Student: A tryptophan on a loop stands out at this site on the DUF6916 domain-containing protein from Alphaproteobacteria. What does a helical minibinder need to settle here?

The target sequence is MDGDEIMDVIARKLTLADFESQVGHPWLVDATPQPIAVRLDSADRLKPNGLGAAEPFILTFSTPWDALLSEGHYVMRARGDGPPLSVHLIPTQTPPGPRRAYHAVFN

The starting binder is REEFLEQVKELIRKYREGEISRIEFMWALDYLYDKALEEDMNAFDDPFMAEVLDLIFRVLSSLAKGDDEAAEKYIQELLEVIENN

Modelled complex:
């Protein structure tokens, strides 16, 4: 089994289980001028649509209040040293508190 | 580590005694949590620190959701873990 086949299978099989152990843990976001630390705050299952999407889920990330990410695609790494993952972060409404919240939906 | 644990205990005392508000507690505790992980992103690999950090995260998450009863439960569990180390 070569690496291309393994990575192709992994890329097509991201699931909620891949993230559940990371709740509460830091991630690093590639950003200019330097990486931004974010926290994975929750990983939640979404209701499947009727068109065969297997197991959609949503991740909620947060930054410290003084760090702000615009909507966009970012390269992120668990603990800064995990494999790179391209994530579409969308700012969401933030309740009162010390952090700004973002959603990432996986279908 | 020992200084971090003392800072956590002191924040809890201040919050419970009314010296700092709920929002001040959230900001200060969040800062300590992030600072600990910034200094050692592998802190969760140590079982004691993993339990401490998980409980701190649960306190913060509960407060953010407005569930103060859950937050108080986790605060008590956190204190017990720290003091039984």
């Amino acid at each position: 089994m070569d690496g291309d086949e393994i990575m192709d299978v992994i890329a097509r099989k991201l699931t909620l289980a891949d993230f559940e152990s990371q709740v509460g843990h830091p991630w690093l976001v590639d950003a200019t001028p330097q990486p931004i630390a974010v926290r994975l705050d929750s990983a939640d299952r979404l209701k499947p649509n009727g068109l065969g999407a297997a197991e959609p889920f949503i991740l909620t990330f947060s930054t410290p209040w003084d760090a702000l990410l615009s909507e966009g695609h970012y390269v992120m790494r668990a603990r800064g040293d995990g494999p790179p993952l391209s994530v579409h972060l969308i700012p969401t409404q933030t309740p009162p508190g010390p952090r700004r919240a973002y959603h990432a939906v996986f279908n | 580590r020992e200084e971090f644990l003392e800072q956590v205990k002191e924040l809890i005392r201040k919050y419970r005694e009314g010296e700092i508000s709920r929002i001040e507690f959230m900001w200060a505790l969040d800062y300590l949590y992030d600072k600990a992980l910034e200094e050692d992103m592998n802190a969760f690999d140590d079982p004691f620190m993993a339990e401490v950090l998980d409980l701190i995260f649960r306190v913060l998450s509960s407060l953010a959701k407005g569930d103060d009863e859950a937050a108080e439960k986790y605060i008590q569990e956190l204190l017990e873990v720290i003091e039984n180390n």

Tutor: Besides Trp65, the target offers Pro26, Pro98 and the arginines Arg39, Arg79 and Arg99. The binder meets them with its second and third helices and the loop between. Every structure and outcome here is a computed prediction, not an assay result.

Student: The first round makes M41W and D54M. Binder Met41 lies against target Pro26, Leu28 and Arg79, while binder Asp54 has no steady partner. Is binding left intact?

Tutor: Yes, and it is predicted to improve greatly, so this becomes the parent sequence. Binder Trp41 keeps those contacts, adds target Trp27 and Ala37, and hydrogen-bonds to the Arg79 backbone. Binder Met54 reaches target Gly24. The broad indole probably covers the strands better, though either substitution may contribute.

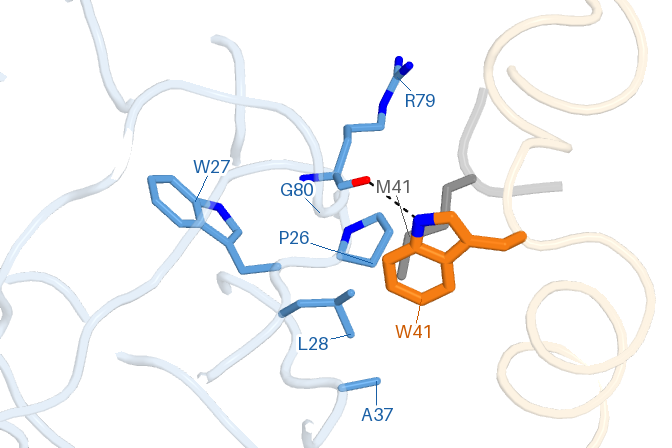
M41W beside target Pro26, Trp27, Leu28, Ala37 and Arg79, with the old side chain gray, the new one orange and the target blue. Throughout, dashed lines are the polar contacts of just the one model drawn; the text counts only contacts that most of the models share.

Student: Binder Phe44 touches target His25, Pro26 and Arg79, and binder Phe57 covers target Val23, Gly24, Arg39 and Asp41. In what direction, if any, would F44Y with F57I move binding?

Tutor: Steeply downward in the prediction, with no reliable bound arrangement. Isoleucine may fit poorly where a flat ring lay, or the added hydroxyl may be unwelcome.

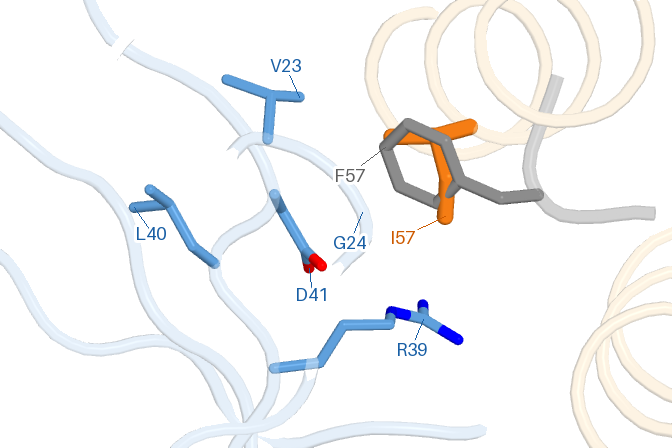
F57I near target Val23, Gly24, Arg39 and Asp41.

Student: Binder Tyr33 hydrogen-bonds to the target's Gly24 backbone and leans on Arg39. Is binding better after Y33K, with F44L replacing the ring by target His25 and Pro26?

Tutor: No, it is predicted to be far worse, and the binder's placement is uncertain. Lysine would bring positive charge near target Arg39, and leucine lacks an aromatic face. Either could hurt.

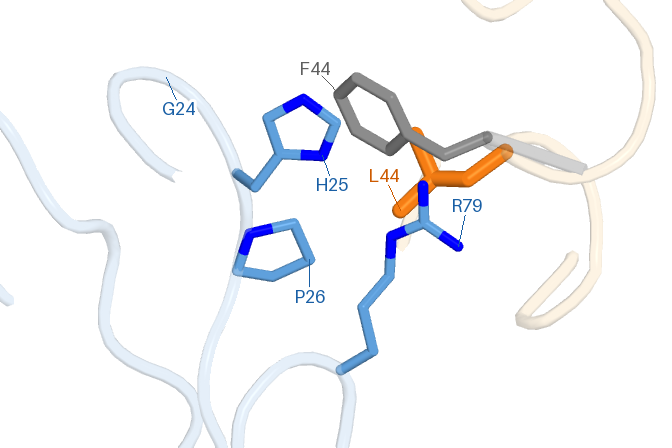
F44L laid onto the parent's pose, near target His25, Pro26 and Arg79.

Student: Neither Tyr31 nor Leu55 of the binder steadily touches the target. Do Y31G and L55A improve binding, or are they a liability?

Tutor: They improve predicted binding, and both enter the parent sequence. Neither new residue reaches the target, though binder Ile23 now meets target Pro96. The contacts leave the gain largely unexplained.

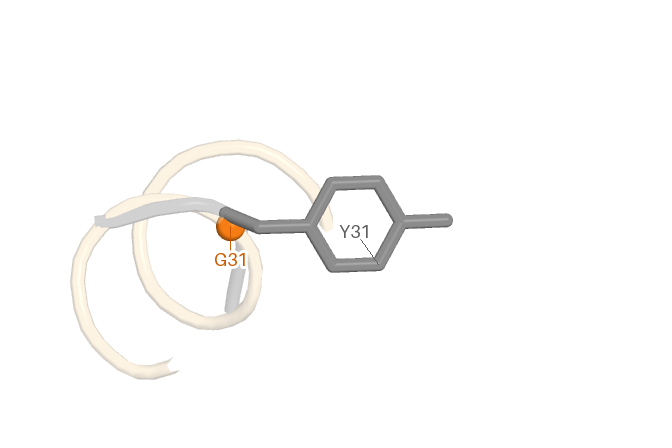
Y31G, with no target residue close enough to draw.

Student: Y33W changes the binder's ring at target Gly24 and Arg39, and D45E lengthens its salt-bridge partner for target Arg79. Does binding survive?

Tutor: Yes, essentially untouched in the prediction, and the parent sequence stays. Binder Trp33 rests on target Arg39 without the Gly24 hydrogen bond, which suggests that bond is dispensable. Binder Glu45 loses the salt bridge and sits near the like-charged target Asp81. A gain and a loss could be cancelling.

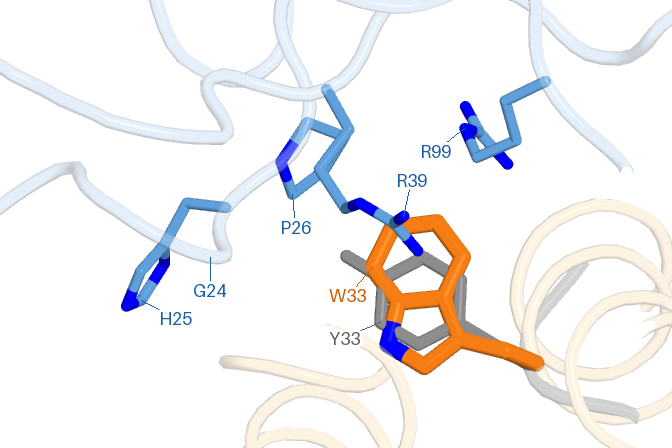
Y33W near target Gly24, Pro26 and Arg39.

Student: Next come E6R, W41M, F44Y and D45E. Binder Glu6 has no steady contact, while the binder's loop residues Trp41, Phe44 and Asp45 together grip target Pro26 and Arg79. Which way does binding move?

Tutor: Far downward, as modelled. Binder Met41 keeps only target Leu28 and Arg79, without the backbone hydrogen bond. Binder Tyr44 bonds to the target's Gly24 backbone but leaves Arg79, and binder Arg6 and Glu45 find no partner. The loop's grip seems to loosen.

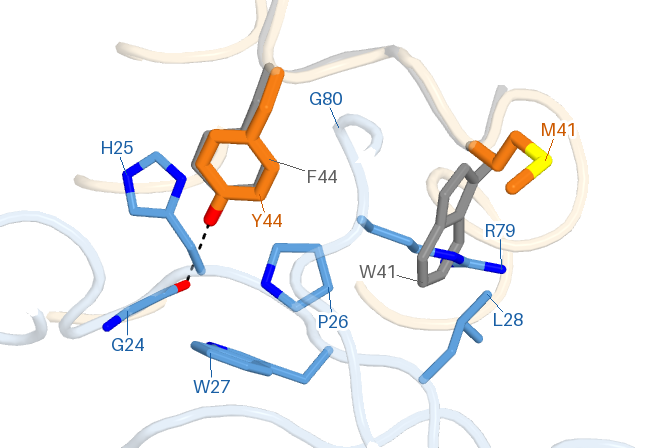
W41M and F44Y near target Gly24, Pro26, Leu28 and Arg79.

Student: What about N42Q, F44Y, D45N and L60I? In the binder, Phe44 and Asp45 both engage target Arg79, Asn42 has no steady partner, and Leu60 grazes target Arg39. Is binding better, or not?

Tutor: It's not. It is predicted to be much worse. Binder Tyr44 again trades target Arg79 for a Gly24 backbone bond, and neutral Asn45 cannot form the salt bridge. Binder positions 42 and 60 engage no more than before. Weakening the hold on target Arg79 is a plausible cause.

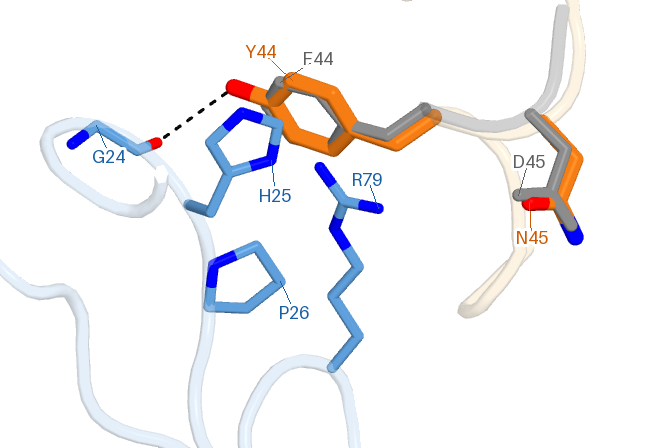
F44Y and D45N near target Gly24, His25, Pro26 and Arg79.

Student: Now Y33W, D34N, V59I and S61M. Binder Tyr33 meets target Gly24 and Arg39, and binder Asp34 pairs with target Arg99. Binder Val59 and Ser61 have no steady contacts. Improvement or liability?

Tutor: A predicted improvement, and this is the new parent sequence. Binder Trp33 lies on target Arg39, while binder Asn34 hydrogen-bonds to target Arg99 and touches Pro64. Binder Met61 reaches target Asp41, Ile59 stays clear, and binder Ile23 lets go of target Pro96. Wider coverage may explain the gain, but no single substitution can be credited.

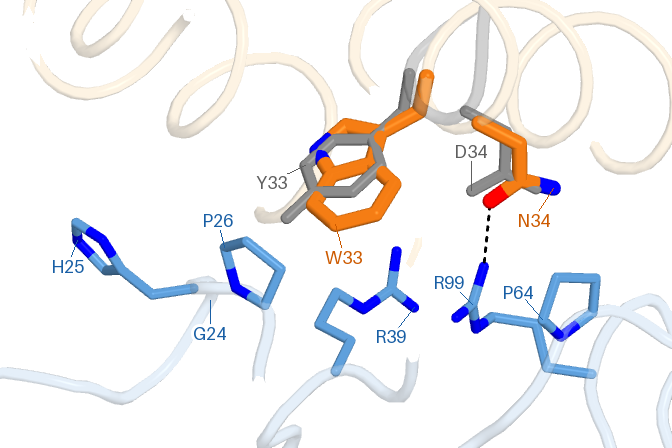
Y33W and D34N near target Arg39, Pro64 and Arg99.

Student: W33Y, W41L, M54N and M61S replace the binder's contacts with target Arg39, the Pro26 patch, Gly24 and Asp41, respectively. Is binding left intact?

Tutor: No, it is severely impaired in the prediction, which finds no dependable pose. Leucine can neither span the patch as indole does nor donate its hydrogen bond, and the other substitutions also shed nonpolar surface.

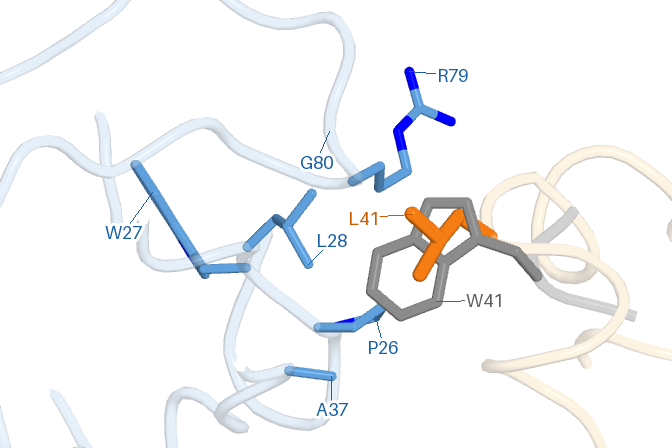
W41L near target Pro26, Trp27, Leu28, Ala37 and Arg79.

Student: Binder Asn34 sits by target Pro64 and Arg99, and Phe44 still lies on target His25, Pro26 and Arg79. Where do N34R and F44N take binding?

Tutor: Sharply downward, by prediction, with no convincing complex. The new arginine may repel target Arg99, while a small, polar asparagine would leave target Pro26 less covered.

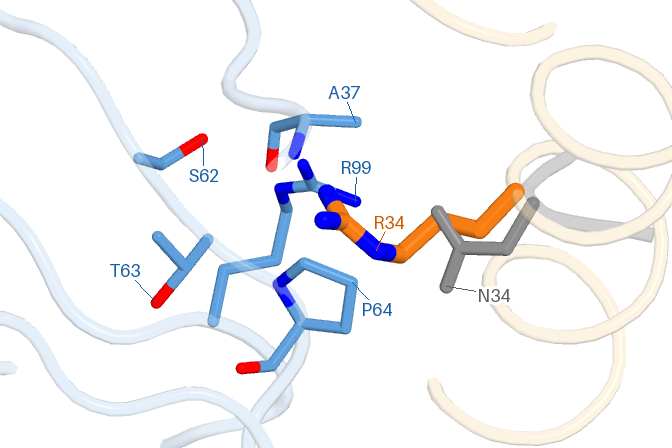
N34R laid onto the parent's pose, near target Pro64 and Arg99.

Student: Consider W27E, L37A, F44W and M61H. Binder Trp27 lies against target Trp65, Gly97 and Pro98. Binder Leu37 and Phe44 share target Pro26, and binder Met61 touches target Asp41. Is binding better?

Tutor: No, the computed binding is far worse. Binder Glu27, Ala37 and His61 only brush target Pro98, Pro26 and Asp41, respectively. Binder Trp44 keeps the old ring's partners, but binder Trp41 loses its backbone hydrogen bond. Thinner packing across the site is the likely cost.

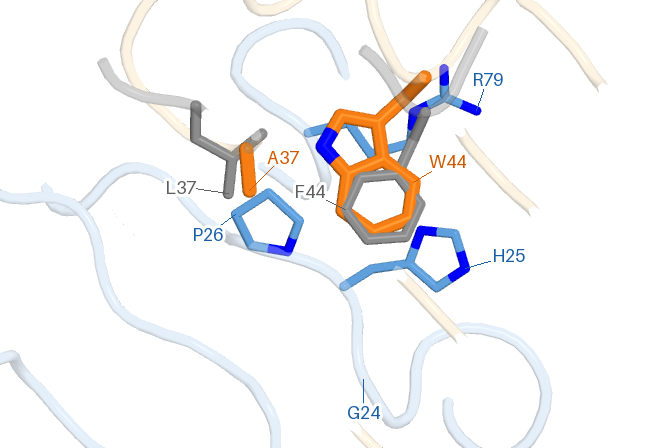
F44W and L37A near target His25, Pro26 and Arg79.

Student: Binder Met26 rests on target Pro98, and binder Trp41 spans the patch from target Pro26 to Arg79. Do M26F and W41Y help, or are they a liability?

Tutor: They are a large predicted liability, and no trustworthy pose emerges. Tyrosine may be unable to reproduce the indole's reach and hydrogen bond, or a rigid phenylalanine may crowd target Pro98.

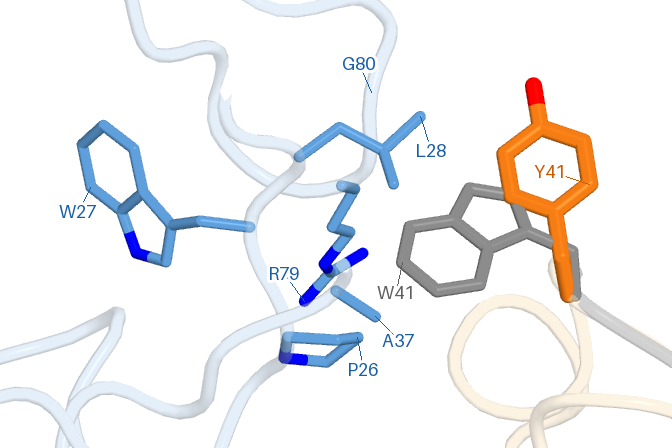
W41Y laid onto the parent's pose, near target Pro26, Leu28, Ala37 and Arg79.

Student: F44R and F57H replace the binder's rings at target His25 and Pro26 and at target Val23 and Gly24. Does binding hold?

Tutor: No, it is predicted to suffer heavily. Binder Arg44 bonds to the target's Arg79 backbone but abandons His25 and Pro26. Binder His57 loses target Val23. A new hydrogen bond apparently cannot repay the lost nonpolar packing.

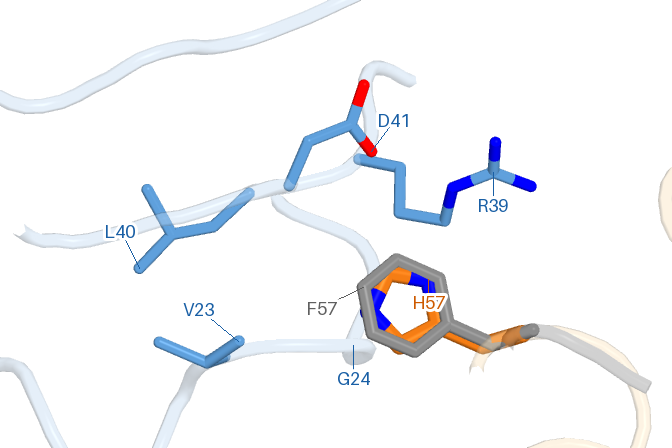
F57H near target Val23, Gly24, Arg39 and Asp41.

Student: F44Y and F57M alter those same binder rings, which also reach target Arg79 and Asp41, respectively. In what direction does binding go?

Tutor: Strongly downward in the model. Binder Tyr44 keeps target His25 and Pro26 but loses Arg79. Binder Met57 holds only target Gly24 and Arg39, so hydrophobicity without the ring's shape may be insufficient.

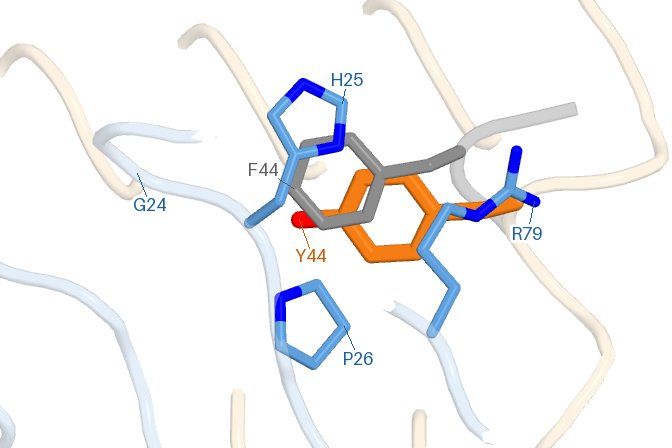
F44Y near target His25, Pro26 and Arg79.

Student: Binder Trp33 and Phe57 both lean on target Arg39. Is binding better after W33Y and F57Y, or not?

Tutor: Not better. The prediction is far worse. Binder Tyr33 and Tyr57 hydrogen-bond to the backbones of target Gly24 and Asp41, while binder Trp41 loses its bond to target Arg79. Tyr33 was tolerated in earlier parents, so suspicion leans toward Tyr57, though the contacts explain little of so large a drop.

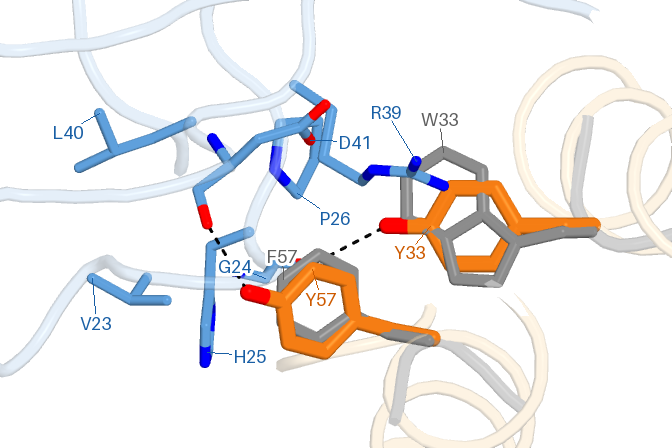
F57Y and W33Y near target Val23, Gly24, Arg39 and Asp41.

Student: Binder Trp27 sits against target Trp65, Gly97 and Pro98, and binder Asp30 forms salt bridges with target Arg39 and Arg99. Are W27F and D30N an improvement or a liability?

Tutor: A severe liability, as predicted, with the binder's position unresolved. Asparagine removes the charge between the arginines, and phenylalanine offers a smaller face to target Trp65. Their shares can't be separated.

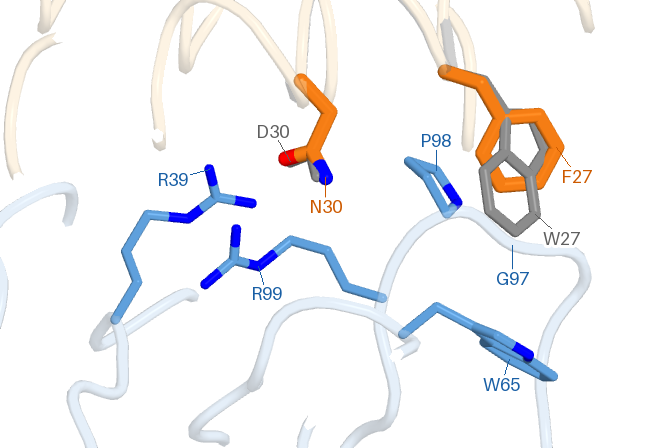
D30N and W27F laid onto the parent's pose, near target Arg39, Trp65, Pro98 and Arg99.

Student: Take N34H, L37F, F44M and M61F. Binder Asn34 bonds to target Arg99, binder Leu37 and Phe44 cover target Pro26, and binder Met61 meets target Asp41. Is binding preserved?

Tutor: No, predicted binding falls a long way, and the pose shifts. Binder His34 loses target Arg99, binder Met44 keeps only target His25, and binder Phe61 scarcely reaches target Asp41. Binder Phe37 does stay on target Pro26, but the altered shapes seem to fit less well together.

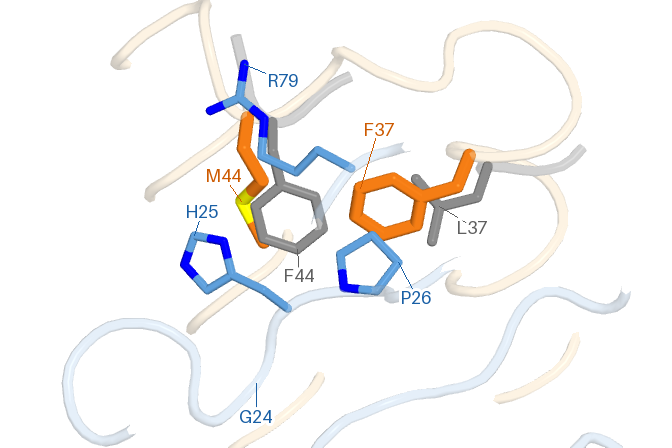
F44M and L37F near target His25, Pro26 and Arg79.

Student: W27L replaces the binder's indole at target Trp65, Gly97 and Pro98, and L60W enlarges a binder residue that grazes target Arg39. Which way does binding move?

Tutor: Downward in the prediction, clearly but less drastically. Binder Leu27 keeps only target Pro98. Binder Trp60 reaches target Pro98 and Arg99, which seems not to make up for leaving Trp65 uncovered.

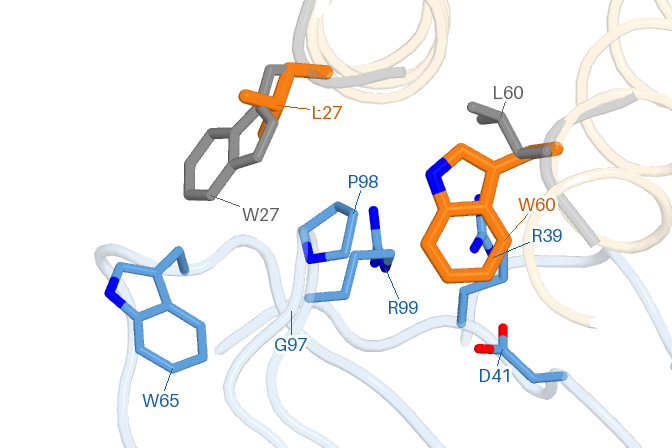
W27L and L60W near target Arg39, Trp65, Pro98 and Arg99.

Student: Which design is best overall?

Tutor: The parent sequence from round eight, carrying Y31G, Y33W, D34N, M41W, D54M, L55A, V59I and S61M. It is predicted to bind far better than the start, with a confidently modelled interface.

Its sequence is REEFLEQVKELIRKYREGEISRIEFMWALDGLWNKALEEDWNAFDDPFMAEVLMAIFRILMSLAKGDDEAAEKYIQELLEVIENN

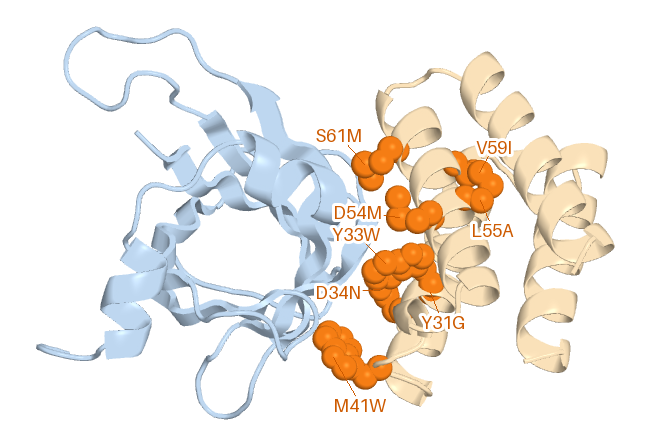
The final complex, with the target pale blue, the binder pale orange and side chains that differ from the start as orange spheres.

Student: So what does this target want from a binder?

Tutor: The predictions favor broad aromatic faces, though the substitutions always come in groups, so each preference is an inference. Binder position 41 suits tryptophan, spanning target Pro26 and Leu28 and bonding to the Arg79 backbone. Binder position 27 suits tryptophan against target Trp65 and Pro98. Binder positions 44 and 57 suit phenylalanine, over target His25 and Pro26 and over Val23 and Gly24, respectively.

Around the target's arginines, the favored binder has Asp30 between Arg39 and Arg99, Asn34 beside Arg99, tryptophan or tyrosine at 33 against Arg39, and Asp45 near Arg79, although that last salt bridge may be expendable. Binder Leu37 and methionines at 26, 54 and 61 complete the packing. The predictions disfavor positive charge facing those arginines, shrinking the aromatic anchors, and replacing either phenylalanine, even with tyrosine.